Target, calcium-binding protein H from Dictyostelium discoideum: MSRIYEQIEKDVEKIIGQYDGDKNGEVTINEAIEFFKRMGSKYPEKCAIVLFKMYDLDNEGKISYDEIQEEIFKRYQDKVREDQIKQYFQDDIEAFLLRYDKNRDNRIDFKELEQCFESIGSDHPKENANHIFTEIDKNRDGYLTIAEIKNYCRNTIRSKPYYQS

Starting design, a 71-residue minibinder: SESVRDLVGKLLFSVLELRYDRFKPDADEEVIDRVIERIKSLMQKILDQAADSERAAALIRMVRRVLRQPQ

Folding the sequences together gives this model.
């Protein structure tokens, strides 16, 4: 964890170093909007408004460079942390699914996926299995590879970044 | 007893179920509540067996964020 946070800090400092044009220790709302645009924010104006509500306590329309740096660091940490968590549990998903792959062909059929949801106590195991097949089984051969299910879990289980709520 | 790895698998599939149950047209709040309670129970079992694991702690923090911010 500490080496990962060091890398995050270096990446954030590189991004921020591209931003602060006047280096006066204060950032206007327009400068914050432009920064969020460069970061690829979907809603740069909304992000800047939220930031100023959090830190512009005297309503002068300025926040410190340190406050915007801290916000960017949190935003970047949340993204990197979530990606690491998804990577951590890939082997756990595989081990769990292999318990239901009875013929050991690295594929899960509909009944095996239904049994997986039954084992966890789902109220609707057929419905849950059908939803996943509908999302993944494009060739409709009645089989999903364990890799496809792992990728679906990775792409589907996520939180929203707090700046987009 | 169930291994931590088995509990993690059950937890992650329960989160998949929760996402579907919240999105479907005729969402049933009682079913959603039961899935949430199962997720909480699984998280507690993981904490009980692997309190010192940074990997397990990180997973639980992520799941708690998912529970608070449905998509």

The structures and binding outcomes described here are all computer predictions, not measurements.

The site is a hydrophobic surface with polar margins. Binder helix 1 sets L12, F13 and L16 against target residues including F89, I93, F96, F117, Y152 and I157. At one end, binder R5 and D6 form salt bridges with target D92 and R99; at the other, binder E17 and Y20 hydrogen-bond to target S122 and E127. Binder helix 2 meets the target's G121 to H124 loop, and helix 3 covers target I85, Y88 and F89.

Each trial mutates the best design so far, initially the starting design, and is compared with it.

## Trial 1: V66I

V66I is predicted to render the binder neither more nor less potent. In helix 3, valine grazes target R158 and S159, whereas isoleucine, one carbon larger, rests against target I157. Binder M62 meanwhile loses contact with target I85, which may offset the gain. Valine stays.

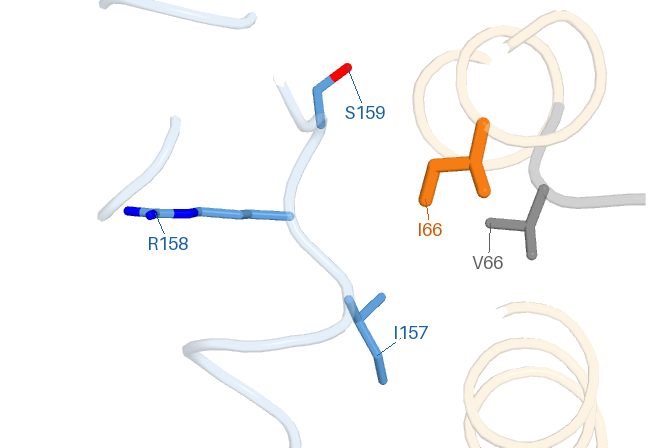
V66I beside target I157, R158 and S159, with the old side chain gray, the new one orange and target residues blue. In every panel, a dashed line is a polar contact in that particular model; the text goes by what most predictions agree on, which may be fewer bonds.

## Trial 2: M62Y

The M62Y mutant looks like a wash in the prediction. Tyrosine preserves this helix 3 position's contacts with target I85, F89 and I157, and adds hydrogen bonds to the target backbone at I157 and R158. Lost packing by binder L12 and A58 may cancel the benefit. Methionine stays.

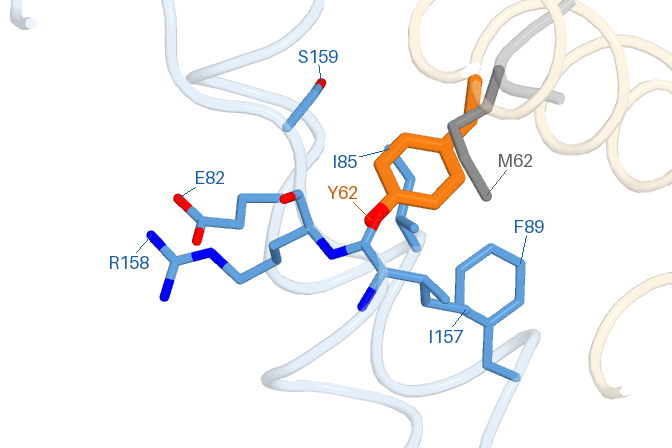
M62Y among target I85, F89, I157 and R158.

## Trial 3: F13Y+R19S

With F13Y+R19S installed in helix 1, the design is expected to bind about equally well. The ring at 13 remains against target F96 and L97, leaves F117, and hydrogen-bonds to the backbone of I93. Serine at 19 barely reaches target T156, where arginine rested. Both mutations may be tolerated, or their effects may cancel. Neither is kept.

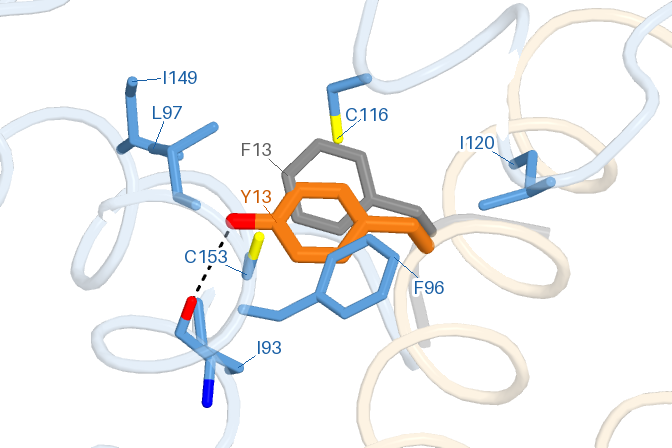
F13Y with target I93, F96, L97, C116 and I120.

## Trial 4: E17Q+R38D

E17Q+R38D probably weakens the modelled complex. Glutamine at 17 lies against target F117, I120 and S122 but lacks glutamate's hydrogen bond to S122. In helix 2, binder R38 hydrogen-bonds to the backbone of target I120 and G121; aspartate, short and unable to donate such bonds, only brushes I120. Either loss could matter, and the pair is dropped.

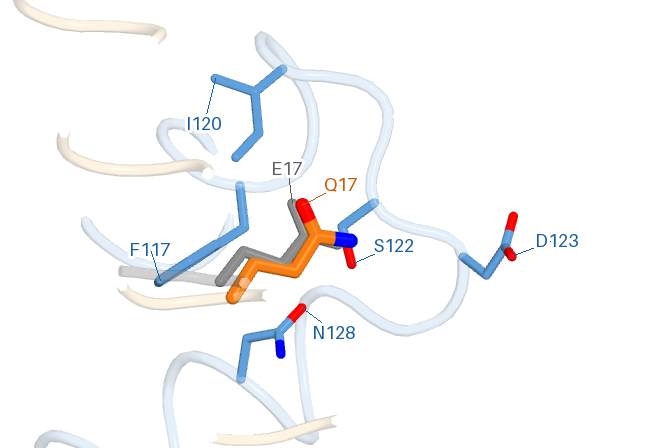
E17Q near target F117, I120, S122 and N128.

## Trial 5: D21E+A56I

Swapped into the best design so far, D21E+A56I boosts predicted binding. Aspartate at 21 in helix 1 scarcely reaches target N128. Glutamate, a methylene longer, hydrogen-bonds to target H124 and N128, although it also approaches the like charge of target E127. Position 56 in helix 3 has no stable target contact before or after. The new bonds are a plausible explanation, but neither mutation is tested alone. Both are carried forward.

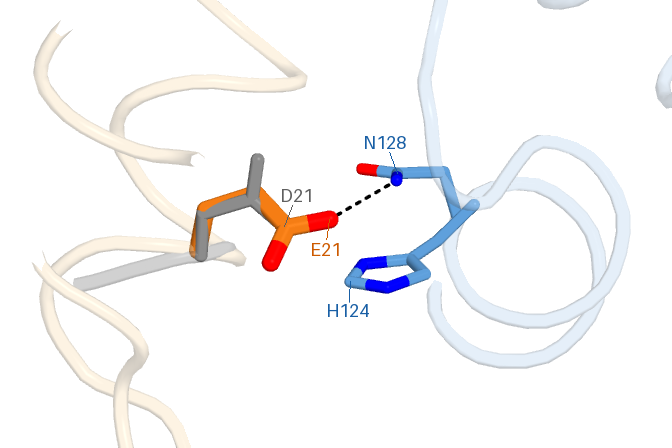
D21E with target H124 and N128, the old binder overlaid on the new pose.

## Trial 6: V66I

V66I, now alongside D21E+A56I, renders the binder slightly more potent in the prediction. Valine here only skims target S159, while isoleucine lies along target I157, R158 and S159. Broader contact with this loop than in trial 1 may explain the small gain, suggesting that a mutation's value depends on its background. V66I is kept.

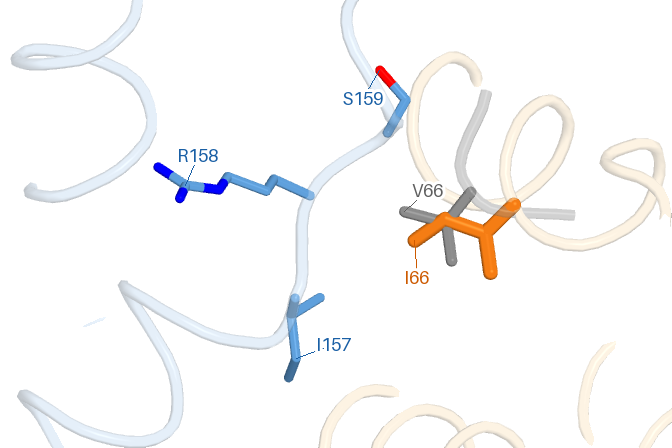
V66I alongside target I157, R158 and S159.

## Trial 7: F23K

The F23K mutant looks about even in computed binding. Phenylalanine, at the end of helix 1, has no persistent target contact in this model, and lysine only grazes target H131. Neither seems engaged enough for the added charge to matter. F23 stays.

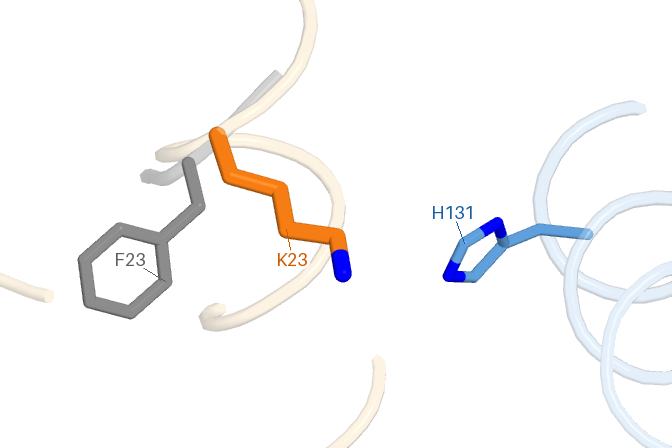
F23K near target H131.

## Trial 8: R5H

With R5H installed, the design is predicted to be an equivalent binder. Early in helix 1, arginine lies against target D92 and A95 and forms a salt bridge with D92. Histidine replaces these contacts with a hydrogen bond to D92, apparently an adequate substitute. Arginine stays.

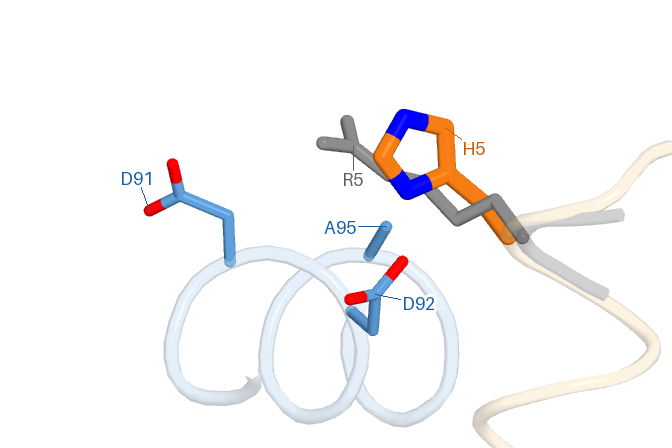
R5H with target D91, D92 and A95.

## Trial 9: R61W+R65D

R61W+R65D is expected to weaken the complex. Both helix 3 arginines form salt bridges with target D78, though each also sits near a target arginine. Tryptophan instead leans on target R81 and K160, and aspartate hydrogen-bonds to target Y162. Losing both bridges may be costly, as may the separation of binder V15 and L16 from target I157. The pair is dropped.

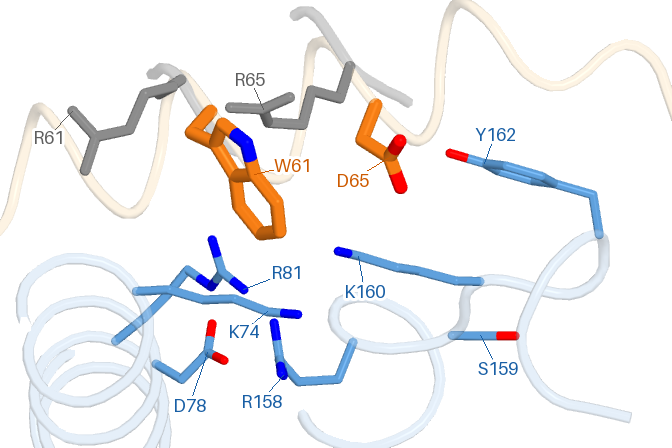
R61W+R65D among target D78, R81, K160 and Y162.

## Trial 10: R65S

Introduced into the best design so far, R65S improves predicted binding. Arginine pairs with target D78 but also presses against the positive target R75; serine merely brushes target S159. Relief from repulsion and crowding may outweigh the lost salt bridge. Binder V8, R55 and I56 also gain contact with target F89, although binder L12 loses it. R65S is carried forward.

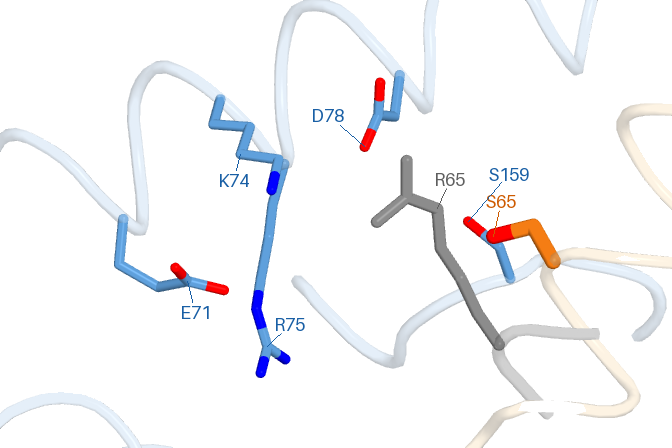
R65S near target R75, D78 and S159.

## Trial 11: R38L

R38L is predicted to render the binder less potent. Leucine still touches target I120 but cannot make arginine's hydrogen bonds to the backbone of I120 and G121. This single mutation suggests that the end of this target helix needs a hydrogen-bond donor, consistent with trial 4. Arginine stays.

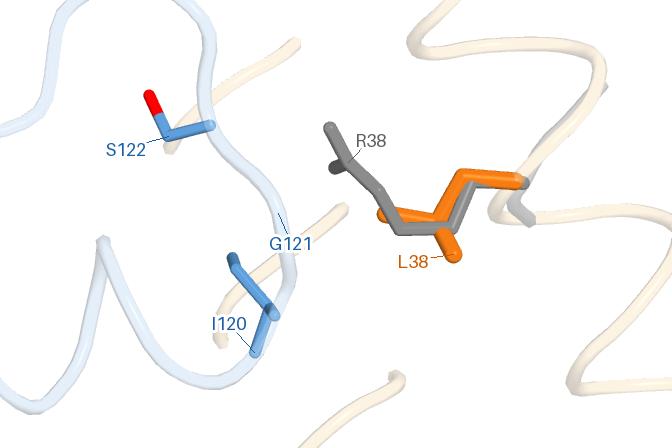
R38L beside target I120, G121 and S122.

## Trial 12: R5Y

The R5Y mutant looks like a step backward in predicted binding. Tyrosine rests on target D92 but loses the salt bridge and the contact with target A95. Since histidine is tolerated while hydrogen-bonding to D92, the likely requirement is a polar interaction with that carboxylate, charged or not. R5Y is dropped.

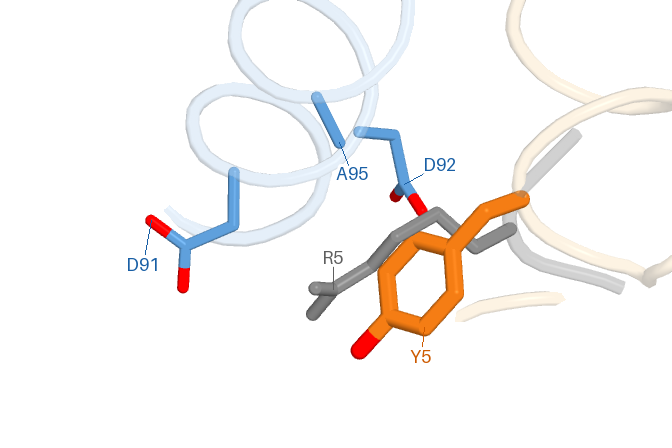
R5Y with target D91, D92 and A95.

## Trial 13: E17N

With E17N in place, the design is expected to bind about as well. Asparagine preserves glutamate's hydrogen bond to target S122 and adds one to target N128. The negative charge therefore seems dispensable; the S122 bond, which glutamine lacks in trial 4, may matter more. Glutamate stays.

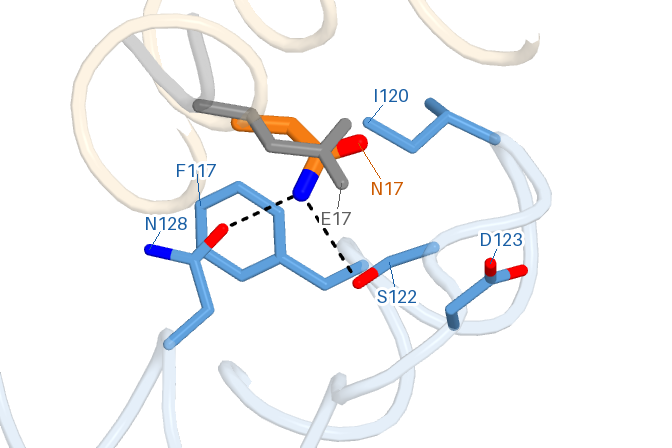
E17N near target F117, I120, S122 and N128.

## Trial 14: S14N+V31T

S14N+V31T is expected to loosen the complex. Asparagine in helix 1 settles against target I120, which serine hardly reaches, and threonine in helix 2 keeps valine's contacts with target D123 and H124. These local contacts do not explain the decline. It may arise indirectly, since binder Y20 loses its hydrogen bond to target E127, and binder E21 and R38 lose packing. Neither mutation is kept.

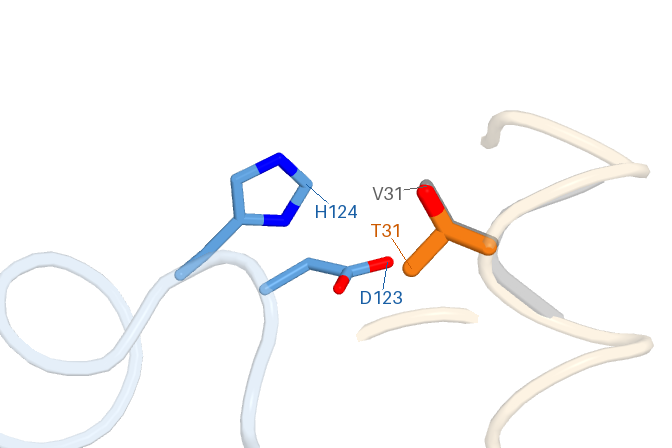
V31T beside target D123 and H124.

## Trial 15: F23I

Swapped into the best design so far, F23I leaves predicted binding essentially unaltered. Phenylalanine now lies against target Y43 and K46, whereas isoleucine makes no lasting target contact. Those ring contacts thus appear to contribute little. F23 stays.

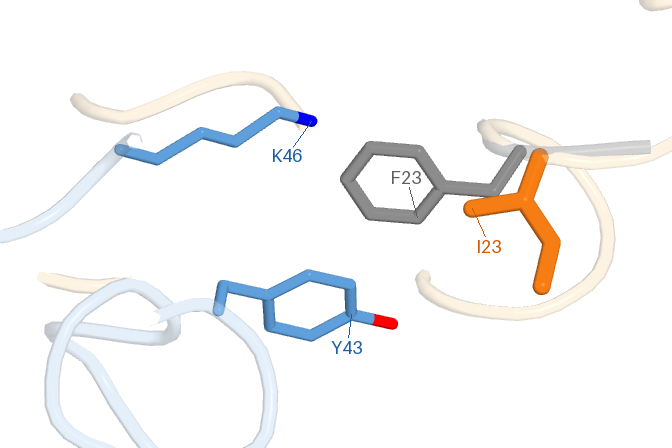
F23I with target Y43 and K46.

## Trial 16: S65Y

S65Y renders the binder less potent in the prediction. Where serine only skims target S159, tyrosine contacts target R75, S159, K160 and Y162 and hydrogen-bonds to the backbone of the last two. However, binder I56 and L59 lose contact with target F89 and I85, respectively. Accommodating the ring may disturb more valuable packing. Serine stays.

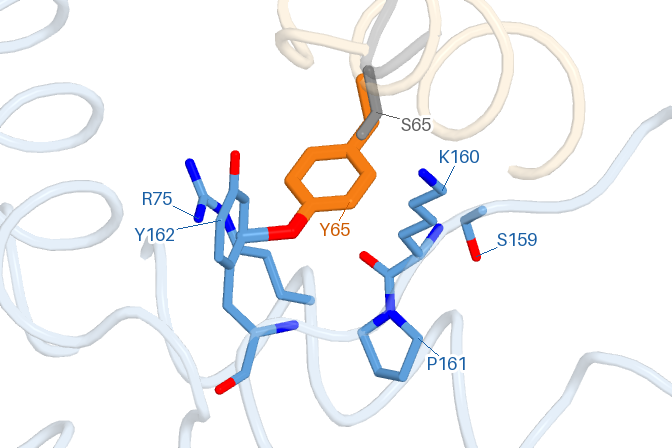
S65Y among target R75, S159, K160 and Y162, the old binder overlaid on the new pose.

## Trial 17: I56N

The I56N mutant looks like an even trade in the model. Isoleucine contacts target F89, while asparagine lies against neighboring Y88 and hydrogen-bonds to it. A polar contact can apparently replace a hydrophobic one here. Isoleucine stays.

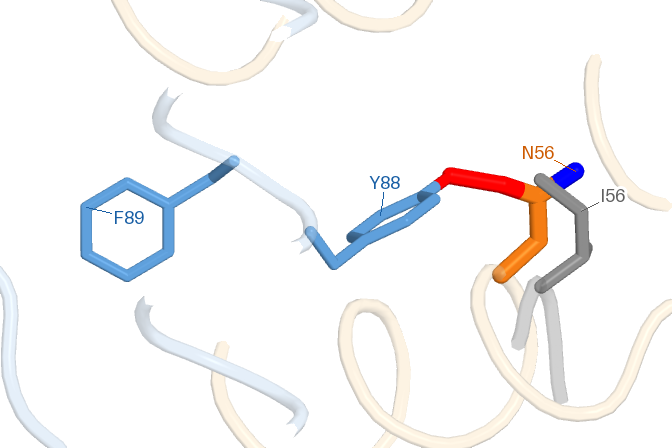
I56N beside target Y88 and F89.

## Trial 18: R22Q

With R22Q installed, the design is predicted to be an inferior binder. This helix 1 arginine only grazes target K46, and glutamine has no consistent contact, so direct interactions offer little explanation. The salt bridge between binder R5 and target D92 disappears, but it also does so without penalty in trial 13. Arginine stays.

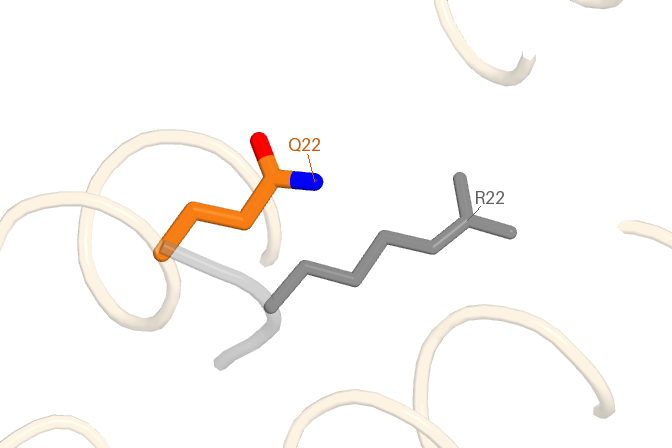
R22Q, with no target residue close enough to draw.

## Trial 19: L16I+E21H

L16I+E21H is expected to leave the strength of the complex about unchanged. Isoleucine retains leucine's contacts with target C153 and I157 but gives up Y152 and T156. Histidine, like glutamate, touches target H124 and hydrogen-bonds to target N128; it loses the bond to H124 but removes a negative charge near target E127. Gains and losses may balance. Neither mutation is kept.

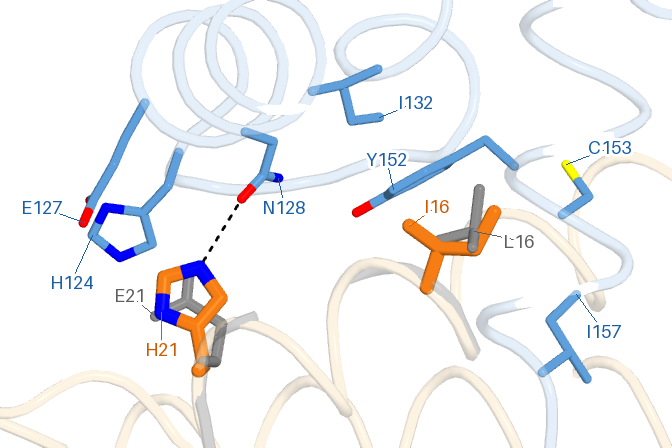
L16I+E21H with target H124, E127, N128, Y152, C153 and I157.

## The final design and what the target favors

The best design overall carries D21E+A56I+R65S+V66I and ranks far above the start in predicted binding, with a confidently modelled interface.

Final sequence: SESVRDLVGKLLFSVLELRYERFKPDADEEVIDRVIERIKSLMQKILDQAADSERIAALIRMVRSILRQPQ

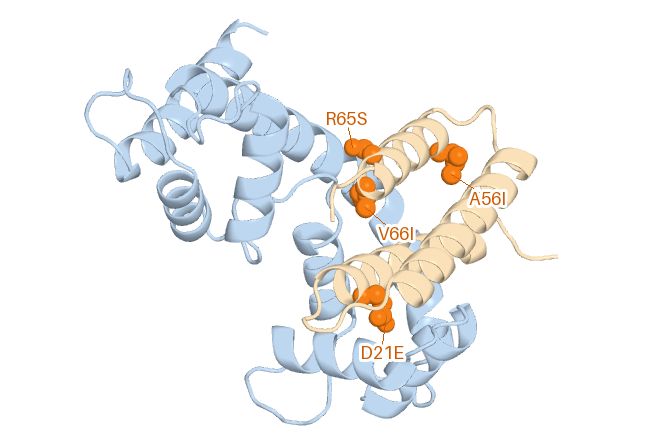
The final complex, with the target pale blue, the binder pale orange and side chains that differ from the start as orange spheres.

The predictions favor a hydrophobic face on binder helix 1: an aromatic ring at 13 against target F96 and L97, and aliphatic side chains at 12, 15 and 16 around target I157. Helix 3 extends this surface over target I85 and F89 through binder L59 and its neighbors. Isoleucine at 66 offers a slight advantage that depends on the background.

Around this core, they favor polar side chains that reach their partners. Binder position 5 suits a salt bridge or hydrogen bond to target D92, position 17 a hydrogen bond to target S122, and position 38 an arginine that engages the backbone of target I120 and G121. Glutamate or histidine at 21 reaches target H124 and N128, though each is tested only with another mutation. Position 65, near target R75, does best with small, neutral serine.

The predictions disfavor leucine at binder position 38, tyrosine at 5, bulky side chains at 65, the pairs R61W+R65D and S14N+V31T, and, for unclear reasons, R22Q. Extra contacts at one position appear worthwhile only when they cost little across the rest of the interface.